# Fitting a minibinder to a helical face of hemerythrin

This site on hemerythrin from Ignavibacteriota mixes two kinds of chemistry. Nonpolar side chains project from its helices among carboxylates, hydroxyls and amides, so a binder has to cover the greasy groups while compensating their polar neighbours for any water they lose. All structures and binding outcomes here come from computation, not experiment.

Target sequence: MEESMALINWEEKFQVNLNLIDNQHKKLVAILNRLHESMSKGKGGEVLESVIKDLITYTKTHFADEEKLMIENKYSQYDSHFIEHSNFITKVEQVYNDLSAGKIGLSMELMYFLKNWLLNHIMVVDKKFGDFMQTKSCA

Starting binder, 73 residues: MVEKIFDEFLEKYKDNPKLQEALKEMRKLYRKGEFTAEKFIELLRKYAPDLADEVYKEAVKAYRKVYKAILNQ

This is the structural model for those sequences.
């Protein structure tokens, strides 16, 4: 079943060429697409909460794995990466709390925030780390 | 909690119009999902070169506090 109206269509340029990280990025894209589709189809709040909870859980795992690799390899820009991670997870947790409290429904403004953040993070921020790892493979 | 970081910095530097402009622009980018740390330091250096590195280091410390709180939940 094809979804021509997915929020994010995976492209090869999104790859940072680290197998674990690339697979995790694909999973994050899939979760965002599921959230967008559920919202577009008017799914109830319980479904939306479940998908956002999946997003939070997986994001924390992904960020921890990325940060571990950066620390282990002494990546000089890990402080800036950390700011990026804080911005995203804080926003998603706030959305989860507000949705759970019945204060909001999801909006396209939120979906565009999540899309823009993820794509910029992958293509610019994580790509730099991927390039760094390629150059550091030489002893 | 990130909005709070912006509010605190805007209040701390309320007497510096150039830092006010940089912080407001970065908050706008944050709200759009277009914030990057690289853009942040670039704007700080553009608008307030004398204070840019100090403000950036303070921001890193504020973000570490927020992030640590999130991971401990």
């Amino acid at each position: 079943m094809e979804e021509s109206m997915a929020l994010i269509n995976w492209e090869e340029k999104f790859q940072v060429n680290l197998n674990l990280i690339d697979n995790q990025h694909k999973k994050l894209v899939a979760i965002l697409n599921r959230l967008h589709e559920s919202m577009s189809k008017g799914k109830g709040g319980e479904v939306l909460e479940s998908v956002i909870k999946d997003l939070i859980t997986y994001t924390k795992t992904h960020f921890a794995d990325e940060e571990k690799l950066m620390i282990e390899n002494k990546y000089s820009q890990y402080d800036s990466h950390f700011i990026e991670h804080s911005n995203f997870i804080t926003k998603v947790e706030q959305v989860y709390n507000d949705l759970s409290a019945g204060k909001i429904g999801l909006s396209m403004e939120l979906m565009y925030f999540l899309k823009n953040w993820l794509l910029n993070h992958i293509m610019v921020v994580d790509k730099k780390f991927g390039d760094f790892m390629q150059t550091k493979s030489c002893a | 909690m990130v909005e709070k970081i912006f509010d605190e910095f805007l209040e701390k530097y309320k007497d510096n119009p150039k830092l006010q402009e940089a912080l407001k622009e970065m908050r706008k980018l944050y709200r759009k999902g277009e914030f990057t740390a690289e853009k942040f330091i670039e704007l700080l250096r553009k608008y307030a070169p004398d204070l840019a590195d100090e403000v950036y280091k303070e921001a890193v410390k504020a973000y570490r506090k927020v992030y640590k709180a999130i991971l401990n939940q």

The binder's fourth helix lies along the target stretch from D79 to T90. Its third helix begins beside target S80, E84 and K128, and its first two helices reach target N87. Each mutant makes one replacement in the running best, initially the starting design.

## Y to H at position 56

Binder Y56, in the fourth helix, rests against target I83. What histidine produces here is much weaker predicted binding, and the starting design stays. The mutant cannot be placed reliably on the target, so its contacts are unknown. A smaller, more polar ring may be a poor cover for isoleucine.

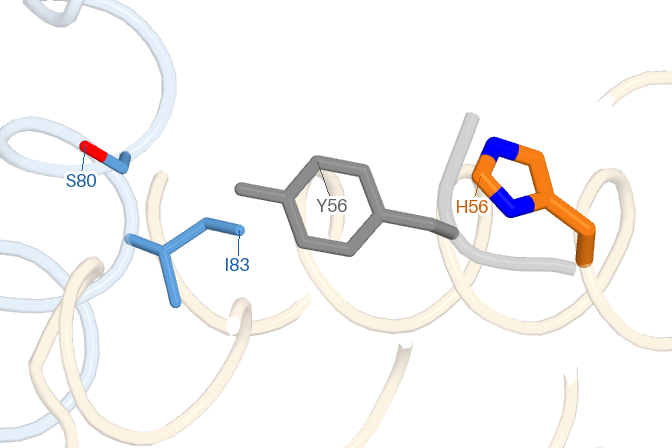
Y to H at position 56, overlaid on the earlier design's pose, with the old side chain gray, the new one orange, and target S80 and I83 blue. These views use one predicted model apiece and draw its polar contacts as dashes; the text goes by what most predictions agree on, which may be fewer bonds.

## T to R at position 36

Binder T36, in the loop before the third helix, only grazes target E84 and N120. Arginine is predicted to favor complex formation, and it joins the running best. R36 also merely brushes those residues, while binder Y56 gains a hydrogen bond to target S80. Attraction to the E84 carboxylate may help, but the local contacts do not explain the gain.

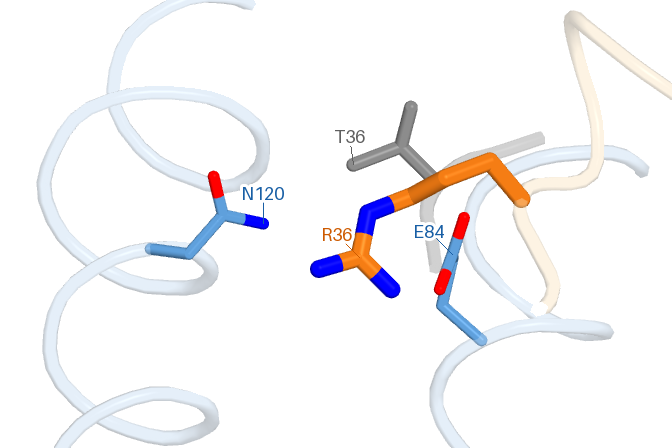
T to R at position 36, with target E84 and N120.

## Y to L at position 67

Binder Y67, in the fourth helix, hydrogen-bonds to target E67 and lies against it and target F82, H85, S86 and I89. As for leucine on this binder, it is predicted to bind far more loosely and is dropped. No trustworthy bound arrangement emerges. Leucine's side chain cannot donate a hydrogen bond, which plausibly leaves the target carboxylate without a partner.

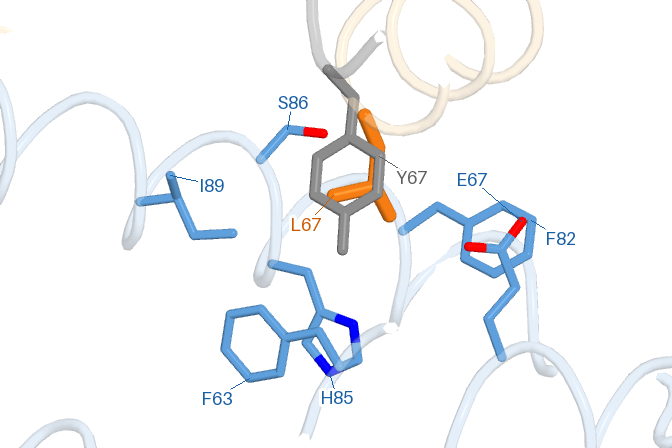
Y to L at position 67, with target F63, E67, F82, H85, S86 and I89.

## Y to S at position 63

Binder Y63, in the fourth helix, covers target I83, S86 and N87 and hydrogen-bonds to N87. What serine does, basically, is reduce predicted binding, so tyrosine stays. S63 makes a backbone hydrogen bond with target S86, and binder M1 makes one with target N87, but binder Y56 loses its bond to target S80. The new bonds apparently cannot replace the ring's broad coverage.

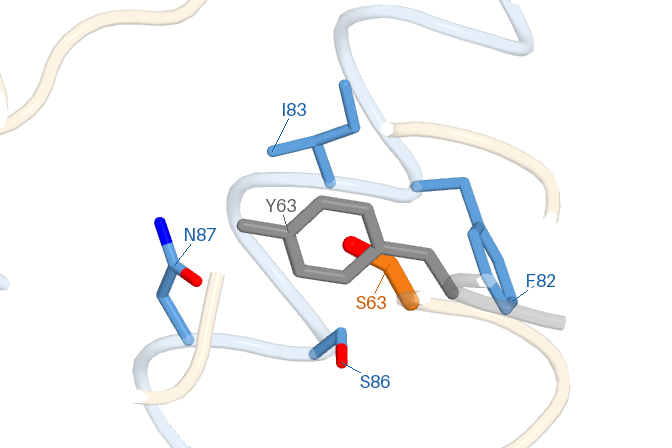
Y to S at position 63, with target F82, I83, S86 and N87.

## Y to R at position 67

Binder Y67 still bonds to target E67 and spans the patch from F82 to I89. The arginine mutant looks, in the model, like a far better binder than the running best, and takes its place. R67 forms a salt bridge with target E67, lies against F82, and hydrogen-bonds to S86 and the F82 backbone.

Elsewhere, binder Y63 gains contact with target F82, binder A37 trades target I83 for E84, and binder L71 leaves target K60. The likely advantage is that arginine keeps a long reach and a flat end while adding positive charge and several donors for the surrounding oxygens.

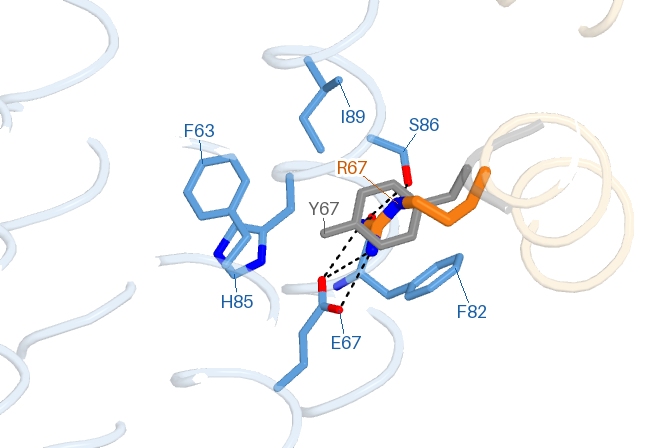
Y to R at position 67, with target F63, E67, F82, H85, S86 and I89.

## V to A at position 2

Binder V2, in the first helix, touches target T90. What alanine produces is much weaker modelled binding, and valine is kept. A2 scarcely reaches target N87 and T90. Valine's branches probably fill a gap at this edge, although so small a contact does not fully explain so large a loss.

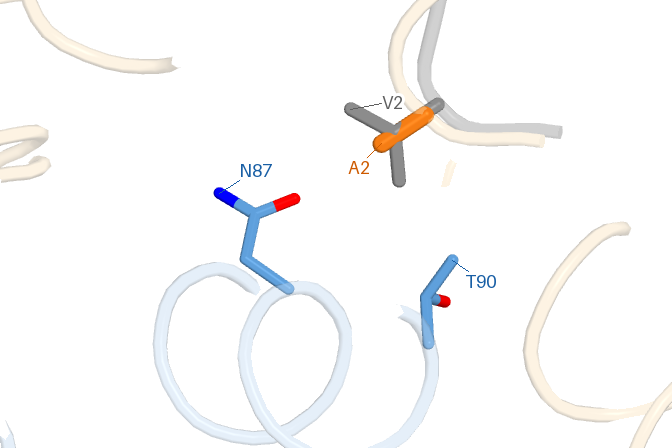
V to A at position 2, with target N87 and T90.

## R to A at position 36

In the running best, binder R36 now forms a salt bridge with target E84, leans on target N120 and hydrogen-bonds to its backbone. Alanine is expected to disfavor complex formation and is not kept. A36 retains only a glancing contact with E84, presumably because it has neither the length nor the charge to engage this patch.

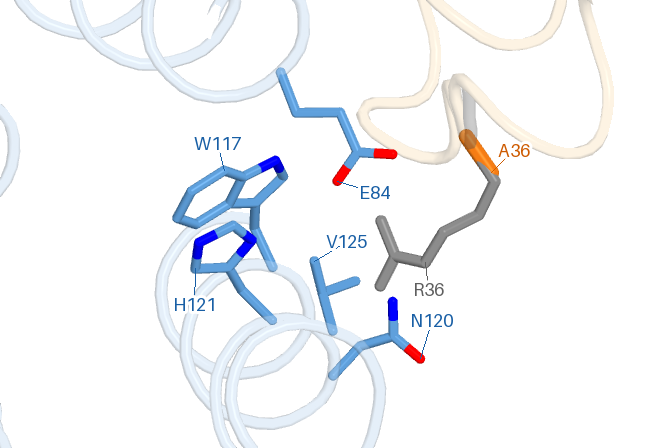
R to A at position 36, with target E84, W117, N120, H121 and V125.

## R to M at position 67

Binder R67 pairs with target E67 and bonds to target S86 and the F82 backbone. With methionine, this binder is predicted to hold the target far more loosely, so arginine remains. The mutant has no dependable placement. Together with the leucine result, this suggests that nonpolar bulk, even when flexible, cannot stand in for a donor facing these oxygens.

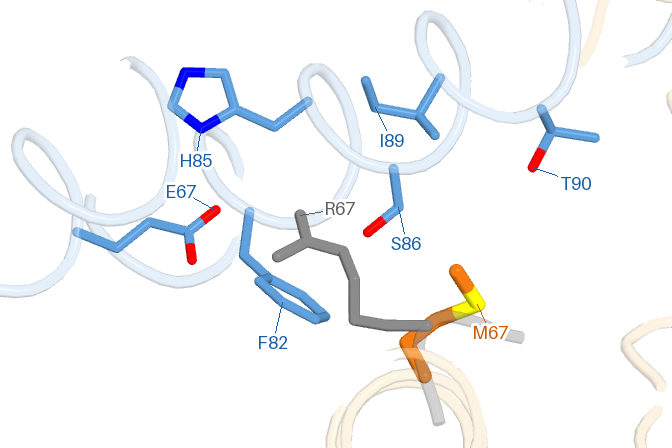
R to M at position 67, with target E67, F82, H85, S86, I89 and T90.

## R to M at position 36

Binder R36 reaches from its loop to target E84 and N120. What methionine does is reduce computed binding, and the running best stands. M36 settles against target V124, while binder F35 gains contact with target E84 and binder V2 with target N87. As with alanine, the salt bridge and backbone bond disappear, and the added packing seems insufficient to repay them.

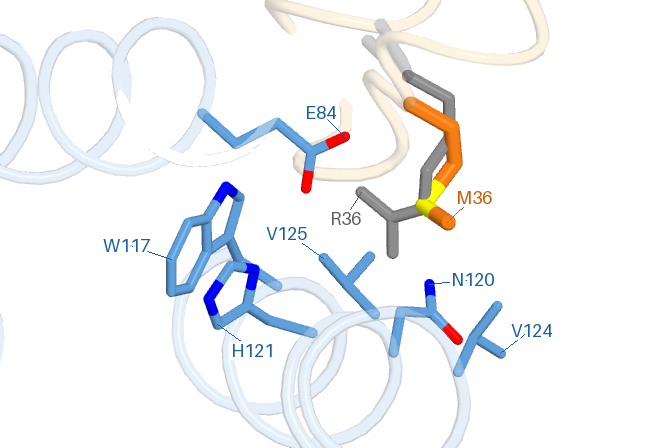
R to M at position 36, with target E84, W117, N120, H121, V124 and V125.

## V to N at position 60

Binder V60, in the fourth helix, sits against target D79. The asparagine mutant looks like a far worse binder in the prediction and is set aside. N60 touches target D79 and I83, while binder R36 loses its packing with target N120 and lies near the like charge of target K128. Partly burying an amide without a hydrogen-bond partner may be the cost, and asparagine is also a poor helix former.

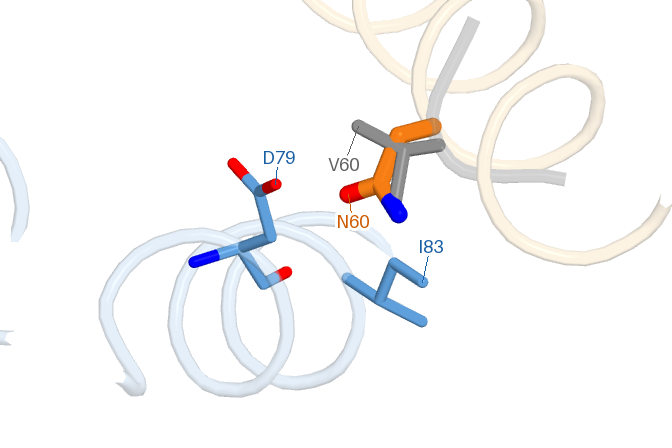
V to N at position 60, with target D79 and I83.

## E to D at position 38

Binder E38, in the third helix, forms a salt bridge with target K128. What aspartate produces is essentially unaltered predicted binding, and glutamate stays. D38 preserves the bridge, binder V2 gains contact with target N87, and binder R36 comes near target K128. The flexible lysine can probably accommodate either length of acid.

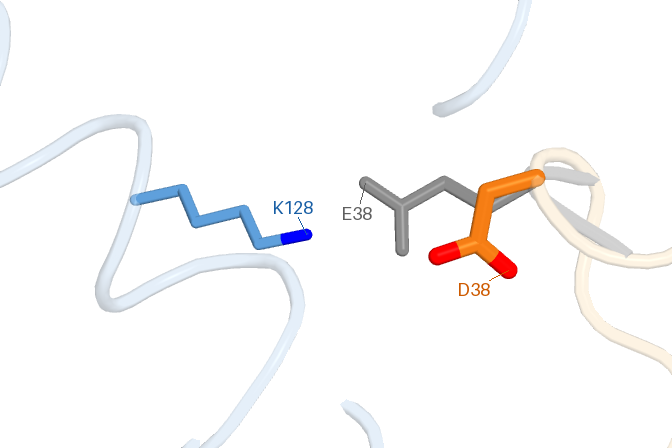
E to D at position 38, with target K128.

## E to L at position 38

Binder E38 supplies the countercharge for target K128. Leucine is predicted to disfavor complex formation and is not carried forward. L38 only skims target Q77, S80 and K128. It appears to surrender the charge pair without finding a nonpolar surface in exchange.

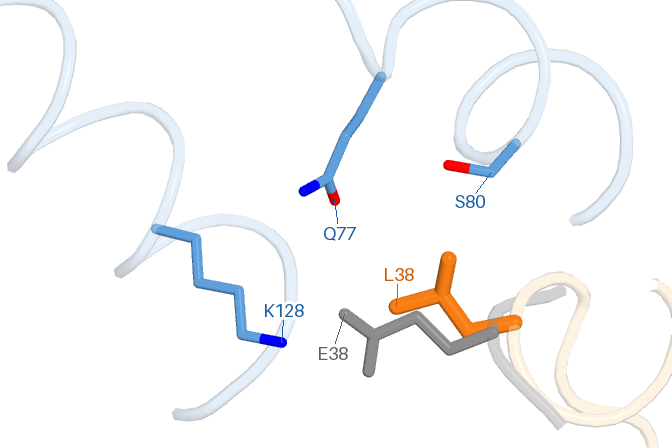
E to L at position 38, with target Q77, S80 and K128.

## E to K at position 38

Binder E38, paired with target K128, here has its charge reversed. As for this lysine mutant, it is modelled as binding more loosely, and glutamate is retained. K38 puts a positive charge beside K128, and binder R36 no longer rests on target N120. Taken with aspartate and leucine, this points to negative charge as the useful property at position 38.

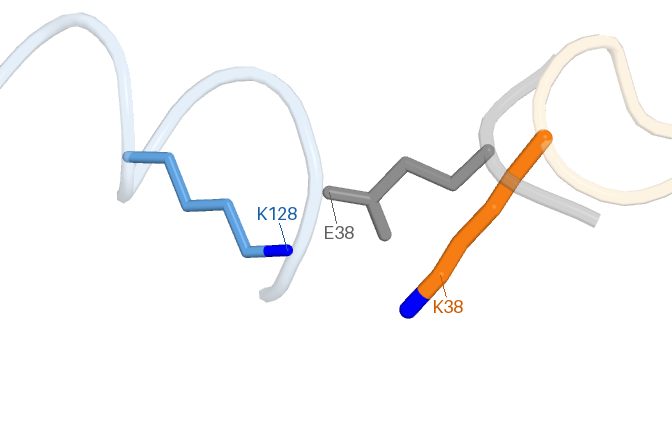
E to K at position 38, with target K128.

## Y to L at position 63

Binder Y63 now spans target F82, I83, S86 and N87, still hydrogen-bonding to N87. What leucine does, basically, is cut predicted binding sharply, so it is dropped. L63 keeps only I83 and S86. Binder V2, V60 and R67 gain some packing, but the bonds from binder Y56 to target S80 and from binder R67 to the target F82 backbone vanish. Tyrosine may therefore help position its neighbours as well as making contacts of its own.

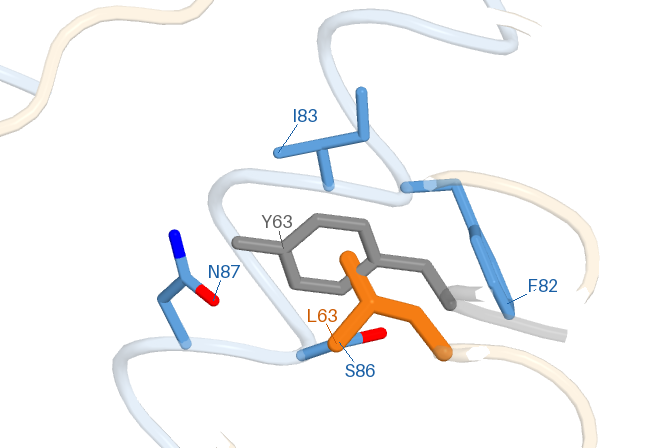
Y to L at position 63, with target F82, I83, S86 and N87.

## R to A at position 64

Binder R64, in the fourth helix, makes a salt bridge with target D79 and lies against target F82. The alanine mutant looks, by computation, like a worse binder than the running best, which is unchanged. A64 still touches F82, but the bridge is gone, as is the bond from binder R67 to the target F82 backbone. Extra packing by binder F35, A37 and V60 apparently does not offset these polar losses.

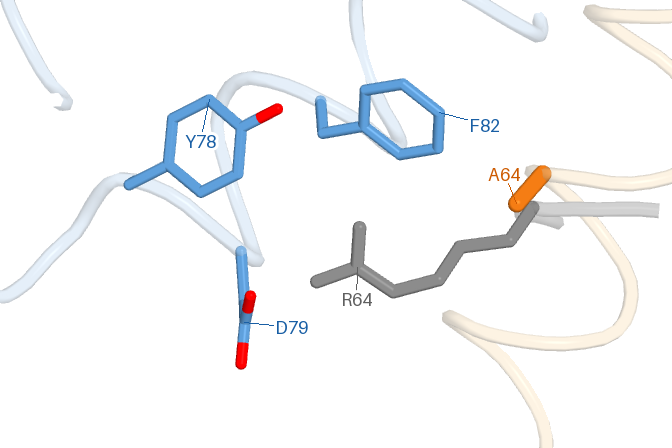
R to A at position 64, with target Y78, D79 and F82.

## Y to H at position 63

Binder Y63 offers a hydrogen bond to target N87 and a ring that also meets target F82, I83 and S86. What histidine produces is much weaker expected binding, and tyrosine remains. H63 keeps the bond and touches I83 and S86, but no longer packs against F82 or N87. Binder V60 gains contact with target I83, and binder R36 loses packing with target N120. The hydrogen bond alone seems insufficient without the larger ring's fit.

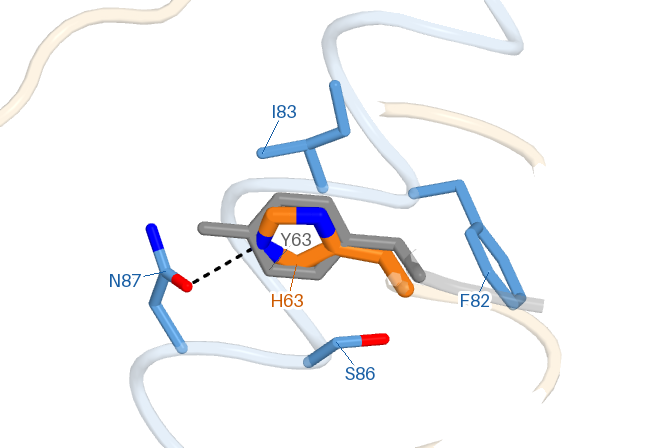
Y to H at position 63, with target F82, I83, S86 and N87.

## Y to F at position 63

This replacement removes only the hydroxyl from binder Y63, the partner of target N87. Phenylalanine is predicted to disfavor complex formation strongly and is not kept. F63 touches target I83 and S86 but loses F82 and N87. Binder Y30 also leaves target N87, and binder R67 loses its bond to the target backbone. A new salt bridge from binder K57 to target D79 and more packing on target I83 do not compensate. With the other replacements here, this suggests that ring and hydroxyl work together.

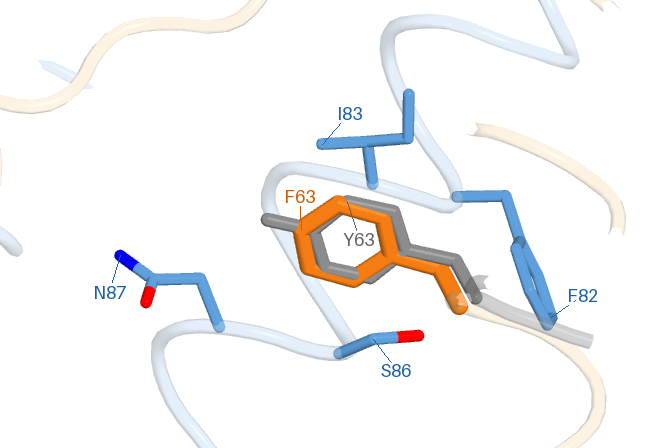
Y to F at position 63, with target F82, I83, S86 and N87.

## I to L at position 70

Binder I70, near the end of the fourth helix, touches target I89. With leucine, the binder is predicted to hold the target more tightly and becomes the running best. L70 meets target I89 and T90 and makes a backbone hydrogen bond with target K60. Binder R67 gains contact with target I89, while binder R36 loses its packing with target N120. Moving the side chain's branch away from the backbone may let this helix end sit more snugly.

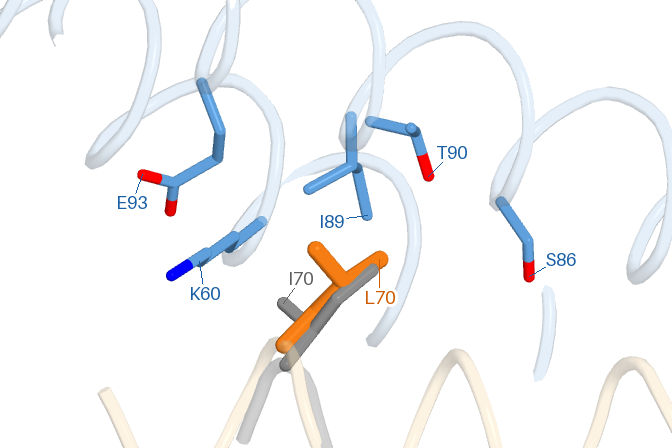
I to L at position 70, with target K60, S86, I89, T90 and E93.

## The resulting design and what the target favors

The best design overall carries T to R at position 36, Y to R at position 67 and I to L at position 70. It is predicted to bind far better than the start, and its interface is modelled with confidence.

Final binder: MVEKIFDEFLEKYKDNPKLQEALKEMRKLYRKGEFRAEKFIELLRKYAPDLADEVYKEAVKAYRKVRKALLNQ

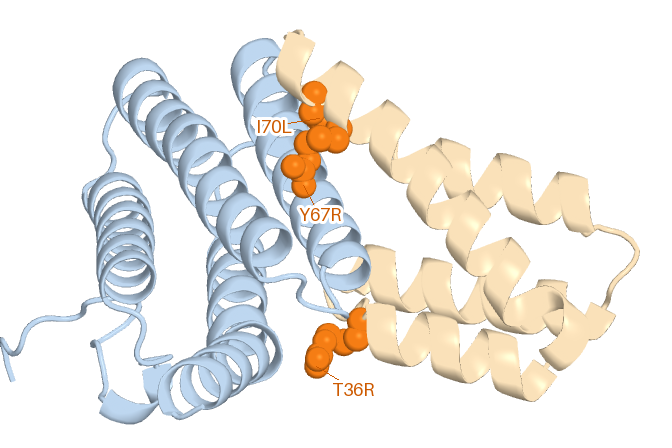
The final complex, with the target pale blue, the binder pale orange, and the side chains that differ from the start as orange spheres.

The predictions favor an interface carried by the binder's fourth helix. Position 67 does best with arginine, facing target E67, S86 and the F82 backbone, and poorly with leucine or methionine. Position 63 calls for tyrosine across target F82, I83, S86 and N87, with even phenylalanine and histidine falling far short. Around these, the models prefer tyrosine at 56, valine at 60 and leucine at 70, with valine at 2 reaching target T90 from the first helix.

At the edges, the predictions favor complementary charges: binder arginines at 36 and 64 for target E84 and D79, and either acid at 38 for target K128. Binder R36 ends up near that same lysine, a possible source of repulsion. The changes to avoid, on these predictions, are trimming side chains that fill the interface, putting an unpartnered amide at position 60, facing target K128 with lysine at 38, and trading a salt bridge for nonpolar bulk.